# Mutations in a minibinder modelled against prefoldin subunit 6

Target, prefoldin subunit 6 from Bdelloidea: MAPDLNKKLEDEVEKYRLTQNEMKKFVTQQQQLFITKTENDFVKQEFENLDSDSVIYKLVGPVLVKQELGEGKETVEKRLVYCEGELKRLAALMKDTEKKLEIHREVIAKIQQQIAANK

Starting binder, 71 residues: EETEAEEALREFLEFLQSNPGDWDIYIIEPPDDDGKPFKLVLSPTANADPDDRAKARSLARKFLKALEAAQ

A model of the two together, with the target as the first chain:
Amino acid sequence: MAPDLNKKLEDEVEKYRLTQNEMKKFVTQQQQLFITKTENDFVKQEFENLDSDSVIYKLVGPVLVKQELGEGKETVEKRLVYCEGELKRLAALMKDTEKKLEIHREVIAKIQQQIAANK
Amino acid sequence: EETEAEEALREFLEFLQSNPGDWDIYIIEPPDDDGKPFKLVLSPTANADPDDRAKARSLARKFLKALEAAQ
Repeated sequence: MAPDLNKKLEDEVEKYRLTQNEMKKFVTQQQQLFITKTENDFVKQEFENLDSDSVIYKLVGPVLVKQELGEGKETVEKRLVYCEGELKRLAALMKDTEKKLEIHREVIAKIQQQIAANK
Repeated sequence: EETEAEEALREFLEFLQSNPGDWDIYIIEPPDDDGKPFKLVLSPTANADPDDRAKARSLARKFLKALEAAQ
């Protein structure tokens, strides 16, 4: 009885630690996507502040190529949409992972109470 | 003989080739040619490593500065 409870506690603590590591991965991914989104928000603002007759160039290999402003805006907007979708997906995954952490904490506490009752 | 501009471009291209499709580099020409400097804008893709941002910006600035000096 007591050895089985200690094994269960050890197993649940390990599950909790693995889930914490998963959450850390999601937090890192979220931070990276947020930085990328913020940089492209800035690029979008820069392009929106340009006059319609402003000239931009894009570096393609070693060559500067005159870039249509509308095409540049479209590219940046598509990147923003992608980043926003990924951030939404990560937020849902992180919410689910937080629920798993709470469940593990509750199971650990229950096992610890059972161990204390057997003393 | 390789100029400073050619060296800076080669160094920047090597960075971009190591990170294919991760960065778009735009150069904005000031309107009316009123003597204002060109503006450099970097647009990362979602695959770009944000930790490389400082390096990308530094290499891009070095290239733009060398290009302006060669003009």

The site combined a strand of the target, Val55 to Leu59, with neighbouring helices bearing Gln32 to Phe47 and Arg79 to Tyr82. Binder strand 1 paired with the target strand through backbone hydrogen bonds, while binder strand 2, the following loop and helix 2 lay against the helices. Binder helix 1 reached target Leu59 and Pro62.

All structures and effects on binding were computed from predicted models of the interface, not measured. Each round mutated the best binder so far, called the template, and was compared with it.

## The two binder strands

In round 1, Asp24Trp/Ile25Glu in strand 1 sent predicted affinity sharply down. Asp24 had formed salt bridges with target Lys58 and Arg79, and Ile25 had rested against target Leu59 while bonding to its backbone. The variant could not be placed reliably. Removing a complementary charge and setting a carboxylate beside a leucine were both plausible causes, but were not separated.

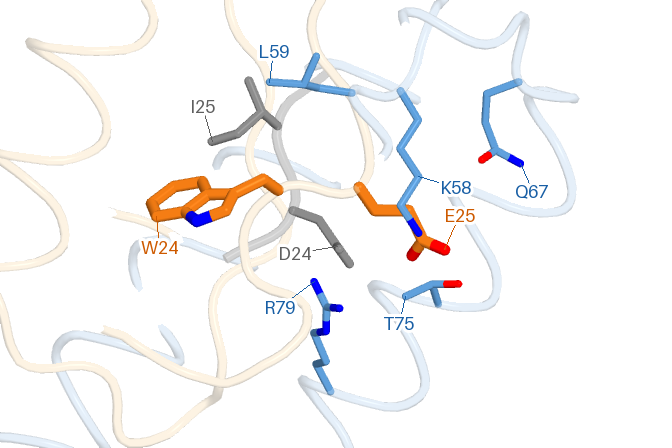
Asp24Trp/Ile25Glu laid onto the template's pose near target Lys58, Leu59 and Arg79, with old side chains gray, new ones orange and target residues blue. Dashes in these pictures mark polar contacts in a single prediction; the text goes by what most predictions agree on, which may be fewer bonds.

Under Ile27Leu, in round 2, the modelled interaction was essentially unaffected. This strand 1 residue kept its backbone hydrogen bond to target Tyr57 but lost contact with target Leu64, suggesting that this contact contributed little. The template retained isoleucine.

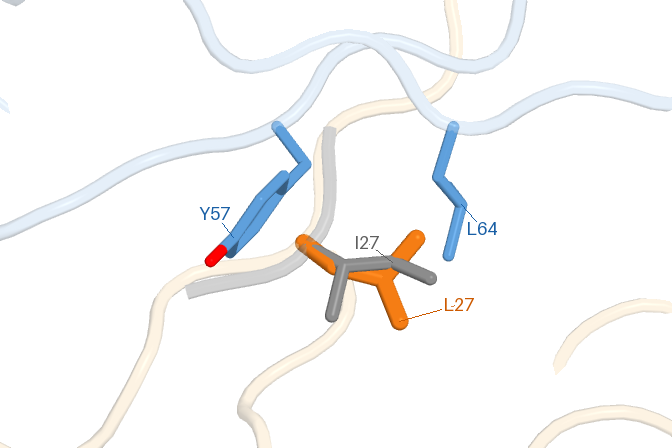
Ile27Leu with target Tyr57 and Leu64.

Round 3 introduced Ser43Gln in strand 2, which greatly weakened predicted binding. Serine had hydrogen-bonded to target Asn40 and Arg79 and nestled against target Val43. With glutamine, no dependable binding pose emerged. Although also polar, it was probably too long for a space where a short hydroxyl side chain reached both helices.

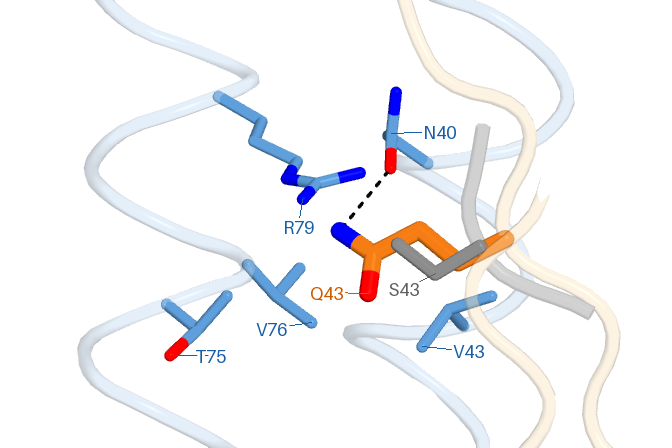
Ser43Gln among target Asn40, Val43 and Arg79.

With Pro44Lys, in round 4, the computed interface was far worse than the template's. This strand 2 proline had sat against target Thr36 and Glu39, with a backbone hydrogen bond to target Asn40. The variant's position on the target was uncertain. Lysine might have paired with Glu39, but the compact, rigid ring apparently mattered more than complementary charge.

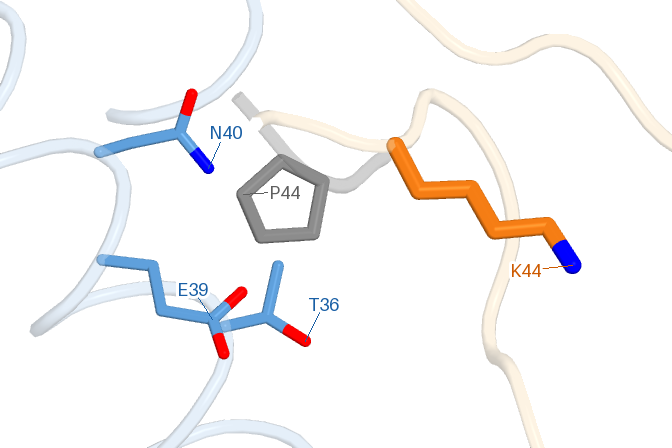
Pro44Lys beside target Thr36, Glu39 and Asn40.

For Glu29Phe/Lys39Arg, in round 5, predicted affinity declined. In strand 1, Phe29 kept the backbone bond to target Val55 and replaced a hydrogen bond to target Tyr57 with nonpolar contact. In strand 2, Arg39 preserved the salt bridge to target Glu46. Binder Tyr26 and Pro31 gained contacts, whereas binder Leu13 left target Pro62 and binder Ser43 lost its backbone bond to target Arg79. Neither mutation could be blamed individually, and neither was kept.

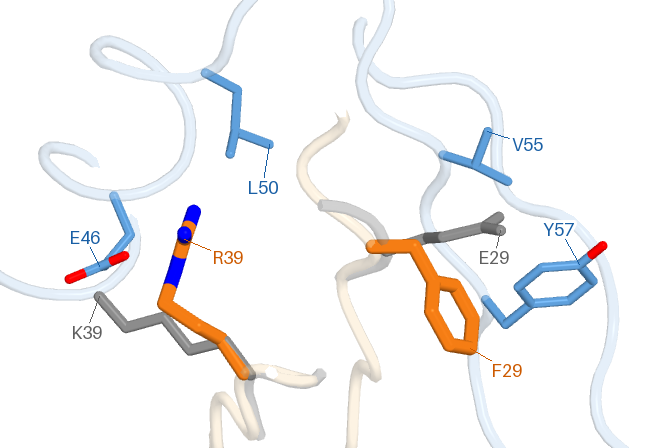
Glu29Phe/Lys39Arg with target Glu46, Val55 and Tyr57.

In round 6, the predicted effect of Ile27Met/Glu29Val, both in strand 1, was favorable. Met27 maintained the backbone bond to target Tyr57 and the contact with target Leu64. Val29 stayed paired with target Val55 and lay against Tyr57 instead of hydrogen-bonding to it. Modestly sized nonpolar side chains may have suited this hydrophobic patch, although the gain belonged to the pair. Both entered the template.

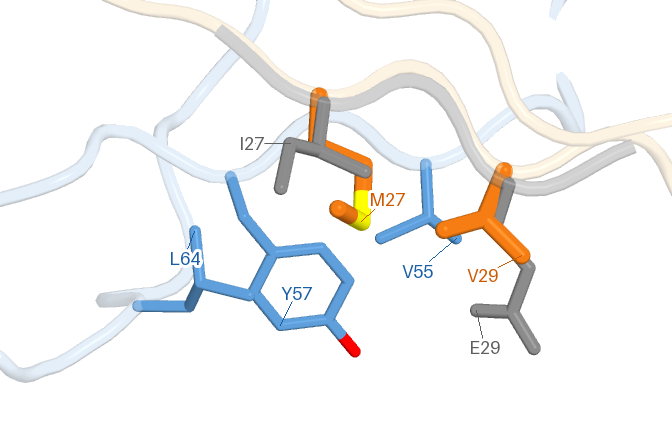
Ile27Met/Glu29Val against target Val55, Tyr57 and Leu64.

## Helix 1, the strands and the loop after strand 2

Round 7 tested Leu16Ile/Leu42Ile, and predicted affinity went down. Position 16 in helix 1 only grazed target Leu59, and position 42 in strand 2 only grazed target Val43, before and after. Binder Arg53 gained a hydrogen bond and contact with target Thr36, while binder Leu13 lost target Pro62. These changes did not clearly explain the decline; branching nearer the backbone may have disturbed the binder's own packing.

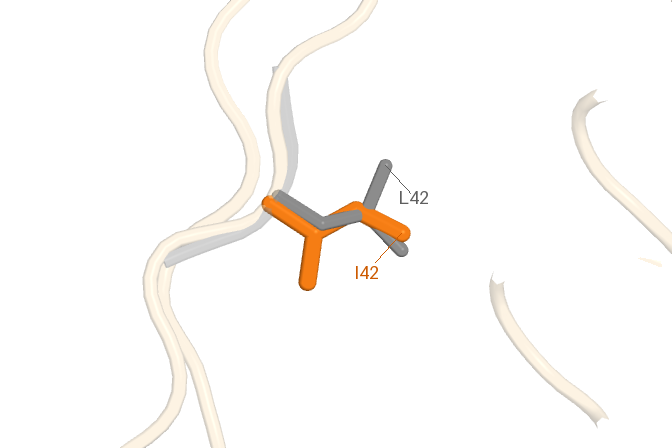
Leu42Ile, with no target residue close enough to be drawn.

Under Val41Thr, in round 8, the predicted interaction was about as favorable as before. The strand 2 side chain exchanged nonpolar contact with target Val43 for a hydrogen bond to target Glu46, which binder Ile28 now also touched. Threonine resembles valine in shape, and the exchange appeared to be even. Valine remained in the template.

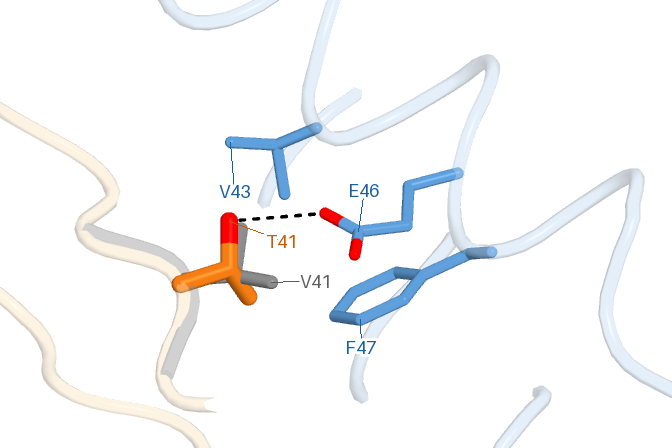
Val41Thr near target Val43, Glu46 and Phe47.

In round 9, Ile25Tyr in strand 1 severely weakened modelled binding. Tyrosine retained both the backbone bond and the side-chain contact with target Leu59, and only the distant contact between binder Pro50 and target Ile35 disappeared. That hardly accounted for so large a loss, but a bulky ring may have strained the fit of the paired strands.

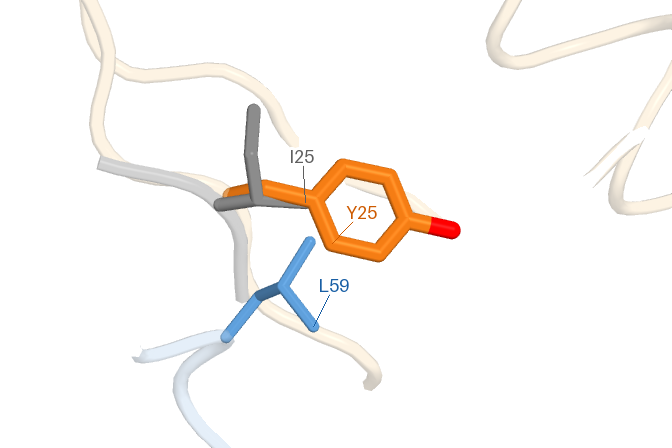
Ile25Tyr beside target Leu59.

The interface computed for Asp24Gly, in round 10, was much poorer than the template's. Glycine gave up the salt bridges to target Lys58 and Arg79 and merely brushed the latter. Binder Asp22 took over both bridges, yet binder Pro44 lost target Thr36, and binder Pro50 and Arg53 lost target Ile35. A nearby acid evidently could not compensate, and glycine's flexibility may also have loosened strand 1.

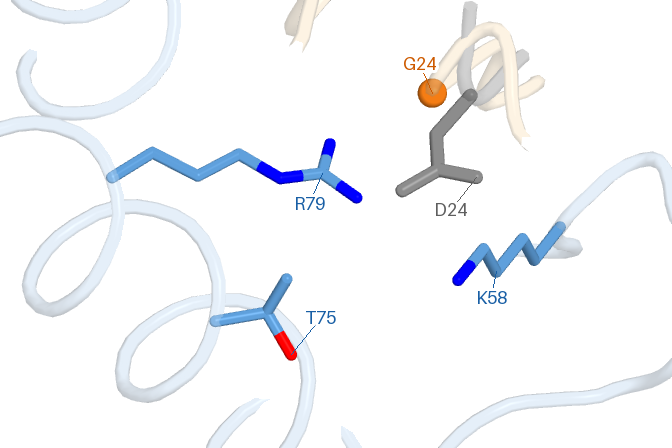
Asp24Gly with target Lys58, Thr75 and Arg79.

For Leu13Val, in round 11, predicted affinity held steady. Both residues reached from helix 1 to the target's loop at Gly61 and Pro62, so the shorter hydrophobic side chain seemed sufficient. It was not carried forward.

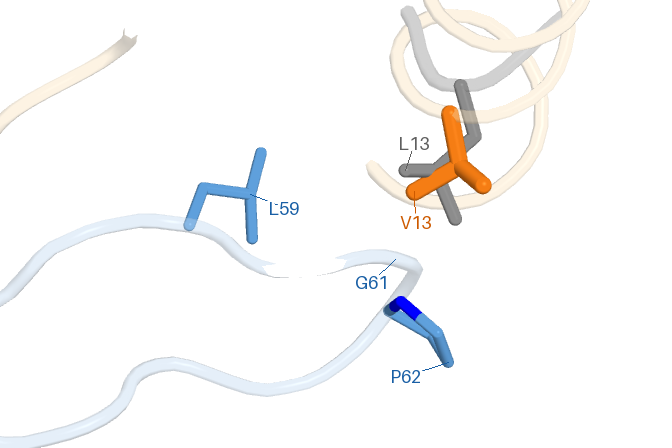
Leu13Val facing target Leu59, Gly61 and Pro62.

The computed effect of Thr45Tyr, in round 12, was strongly detrimental. Threonine, in the loop after strand 2, had only skimmed target Thr36 and Arg79, whereas tyrosine pressed against Arg79. Binder Arg53 gained a hydrogen bond to Thr36, but contacts from binder Leu13, Pro50 and Arg53 to target Pro62, Ile35 and Glu39, respectively, were lost. Threonine may have been setting the loop's shape, which added contact could not replace.

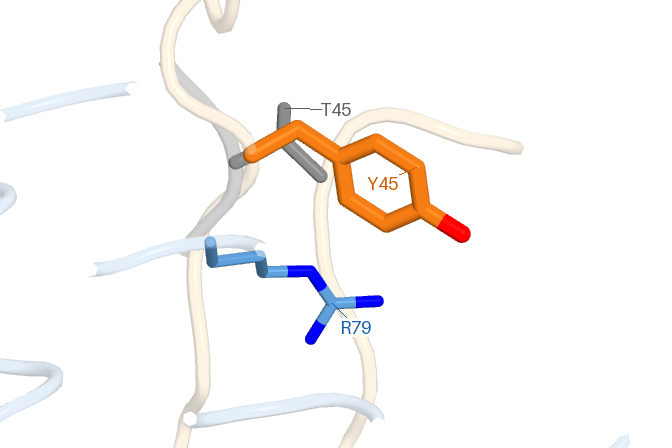
Thr45Tyr next to target Arg79.

With Ile25Val, in round 13, predicted affinity went up. Valine kept the backbone bond and nonpolar contact with target Leu59, and the gain came even though binder Ser43 lost its backbone bond to target Arg79. The contacts offered no explanation. Taken with the tyrosine variant, the result suggested that this strand 1 position preferred a small, branched side chain. Val25 joined the template.

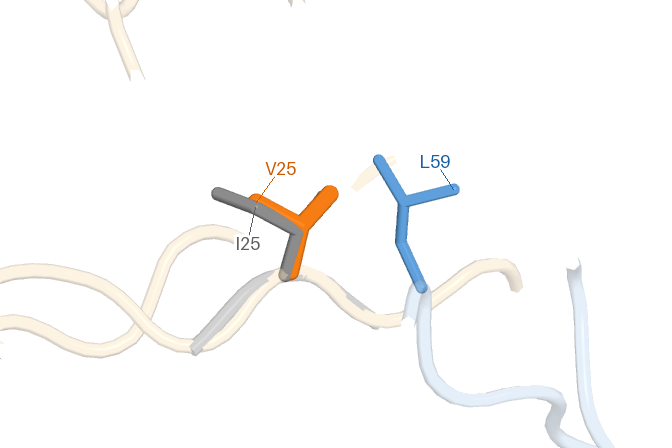
Ile25Val beside target Leu59.

Under Tyr26Phe, in round 14, the modelled interaction was practically unchanged. The strand 1 ring still lay against target Phe47 and Lys58, though it no longer reached target Gln67. The hydroxyl therefore seemed dispensable, and the template kept tyrosine.

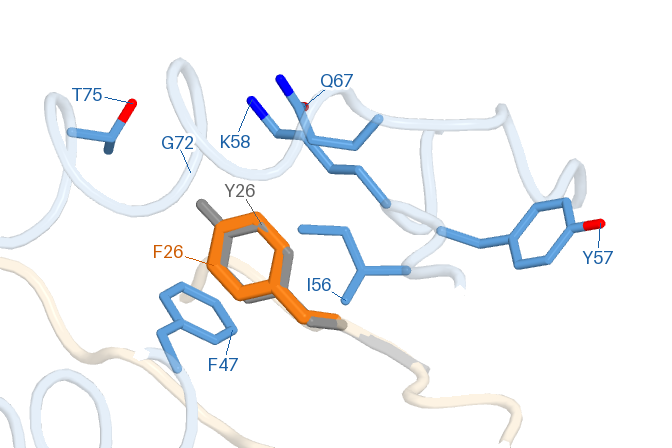
Tyr26Phe among target Phe47, Lys58 and Gln67.

## Helix 2, the preceding loop and strand 1

Round 15 placed Pro50Met in helix 2, which strengthened predicted binding. Proline had touched target Gln32 and Ile35. Methionine kept both, extended to target Thr36 and added a backbone hydrogen bond to Gln32. Its flexible side chain could follow the helix surface, and its backbone has the amide hydrogen that proline lacks; either might have helped. Met50 was carried forward.

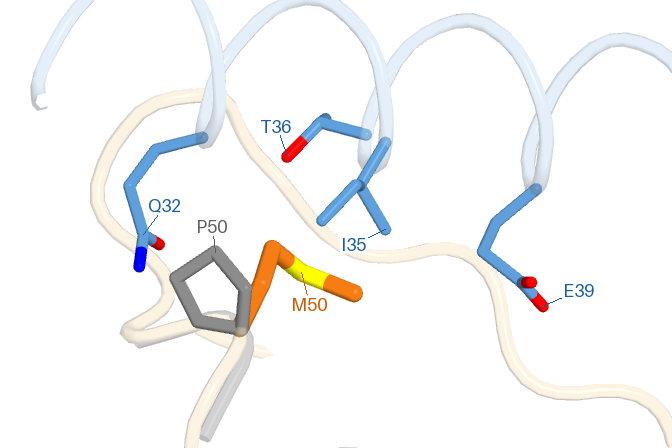
Pro50Met against target Gln32, Ile35 and Thr36.

For Met27Leu/Pro44Ala, in round 16, the modelled interface fell far below the template's. Leu27 preserved the strand 1 interactions with target Tyr57 and Leu64. In strand 2, Ala44 replaced proline's close fit and its bond to target Asn40 with backbone bonds to target Thr36 and Glu39. Binder Leu13 and Tyr26 gained contacts, but binder Asp24, Ser43 and Ala46 lost packing against target Lys58, Val43 and Tyr82, respectively. Rounds 2 and 4 made the loss of proline the likelier cause, although this pair did not isolate it.

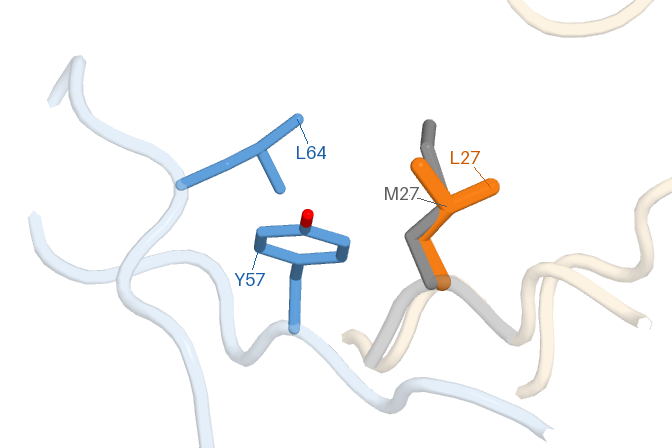
Met27Leu with target Tyr57 and Leu64.

For Thr45Val, in round 17, predicted affinity declined steeply. This loop position remained in marginal contact with target Thr36 and Arg79. Despite some new contacts elsewhere, binder Ser43 left target Val43, and binder Met50 lost target Thr36 and its backbone bond to target Gln32. Because valine is nearly the same shape as threonine, bulk was an unlikely cause. The threonine hydroxyl may have organized the loop leading into helix 2, which would also fit the tyrosine result.

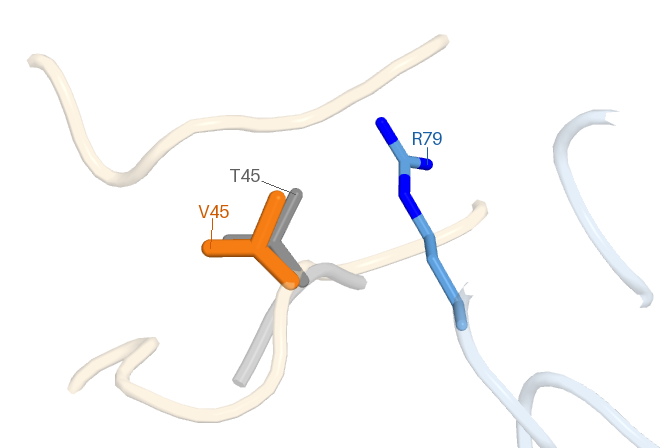
Thr45Val next to target Arg79.

In round 18, the predicted effect of Tyr26Phe/Arg53Lys was neutral. Phe26 in strand 1 retained target Phe47 and Lys58 and this time also reached target Gln67. Lys53 in helix 2 reproduced arginine's contacts with target Ile35 and Glu39, including the salt bridge. Conserving the ring and the positive charge seemed to be enough, and the template was left as it was.

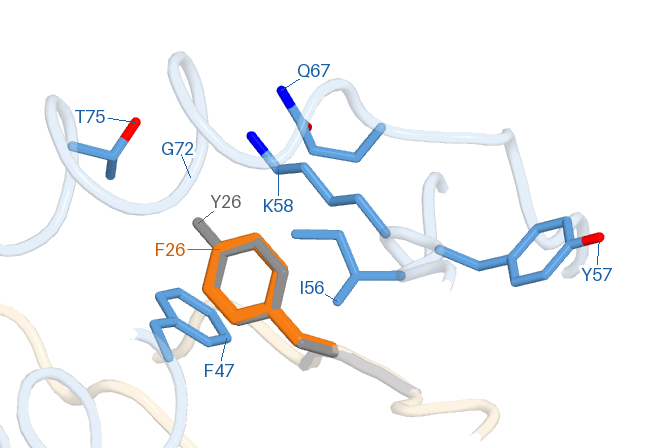
Tyr26Phe among target Phe47, Lys58 and Gln67.

With Asp24Ala/Met50Phe, in round 19, predicted affinity dropped. Ala24 in strand 1 could not form the salt bridges to target Lys58 and Arg79. Phe50 in helix 2 still touched target Gln32 and Ile35, but lost target Thr36 and the backbone bond to Gln32. Binder Tyr26 gained target Gly72, while binder Ser43 lost target Val43. Either mutation could have contributed, and neither was adopted.

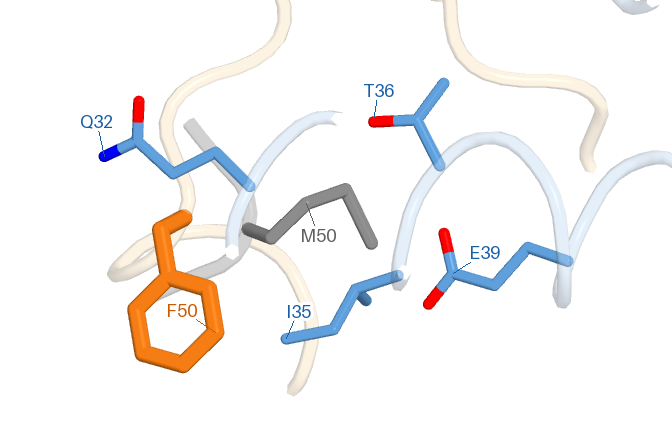
Met50Phe near target Gln32, Ile35 and Thr36.

## The resulting design

The best design carried Ile25Val/Ile27Met/Glu29Val/Pro50Met. Its interface was modelled with confidence, and its predicted binding was far better than that of the starting binder.

Final binder: EETEAEEALREFLEFLQSNPGDWDVYMIVPPDDDGKPFKLVLSPTANADMDDRAKARSLARKFLKALEAAQ

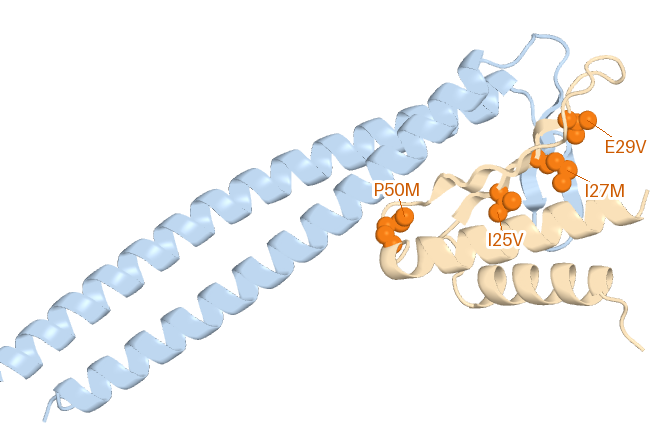
The whole final complex, with the target pale blue, the binder pale orange and side chains that differ from the start as orange spheres.

## What the target wants from a binder

The predictions favored a strand paired through binder positions 25, 27 and 29 with target Leu59, Tyr57 and Val55. Valine was preferred at 25, and methionine at 27 with valine at 29 worked as a pair. Either tyrosine or phenylalanine served at 26, against target Phe47 and Lys58. Aspartate at 24 complemented target Lys58 and Arg79, and every variant lacking it fared worse.

Against the target helices, the models favored keeping binder Ser43, Pro44 and Thr45, with methionine at 50 along target Gln32, Ile35 and Thr36. Basic residues at binder positions 39, 53 and 57 met target Glu46 and Glu39, and lysine was tolerated at 53 alongside Phe26. Conservative changes at 13 and 41 made little difference.

The predictions argued against removing the acid at 24, placing a large ring at 25, lengthening the side chain at 43 or replacing proline at 44. They also disfavored even a shape-matched substitute for threonine at 45, although it made only light contact with the target.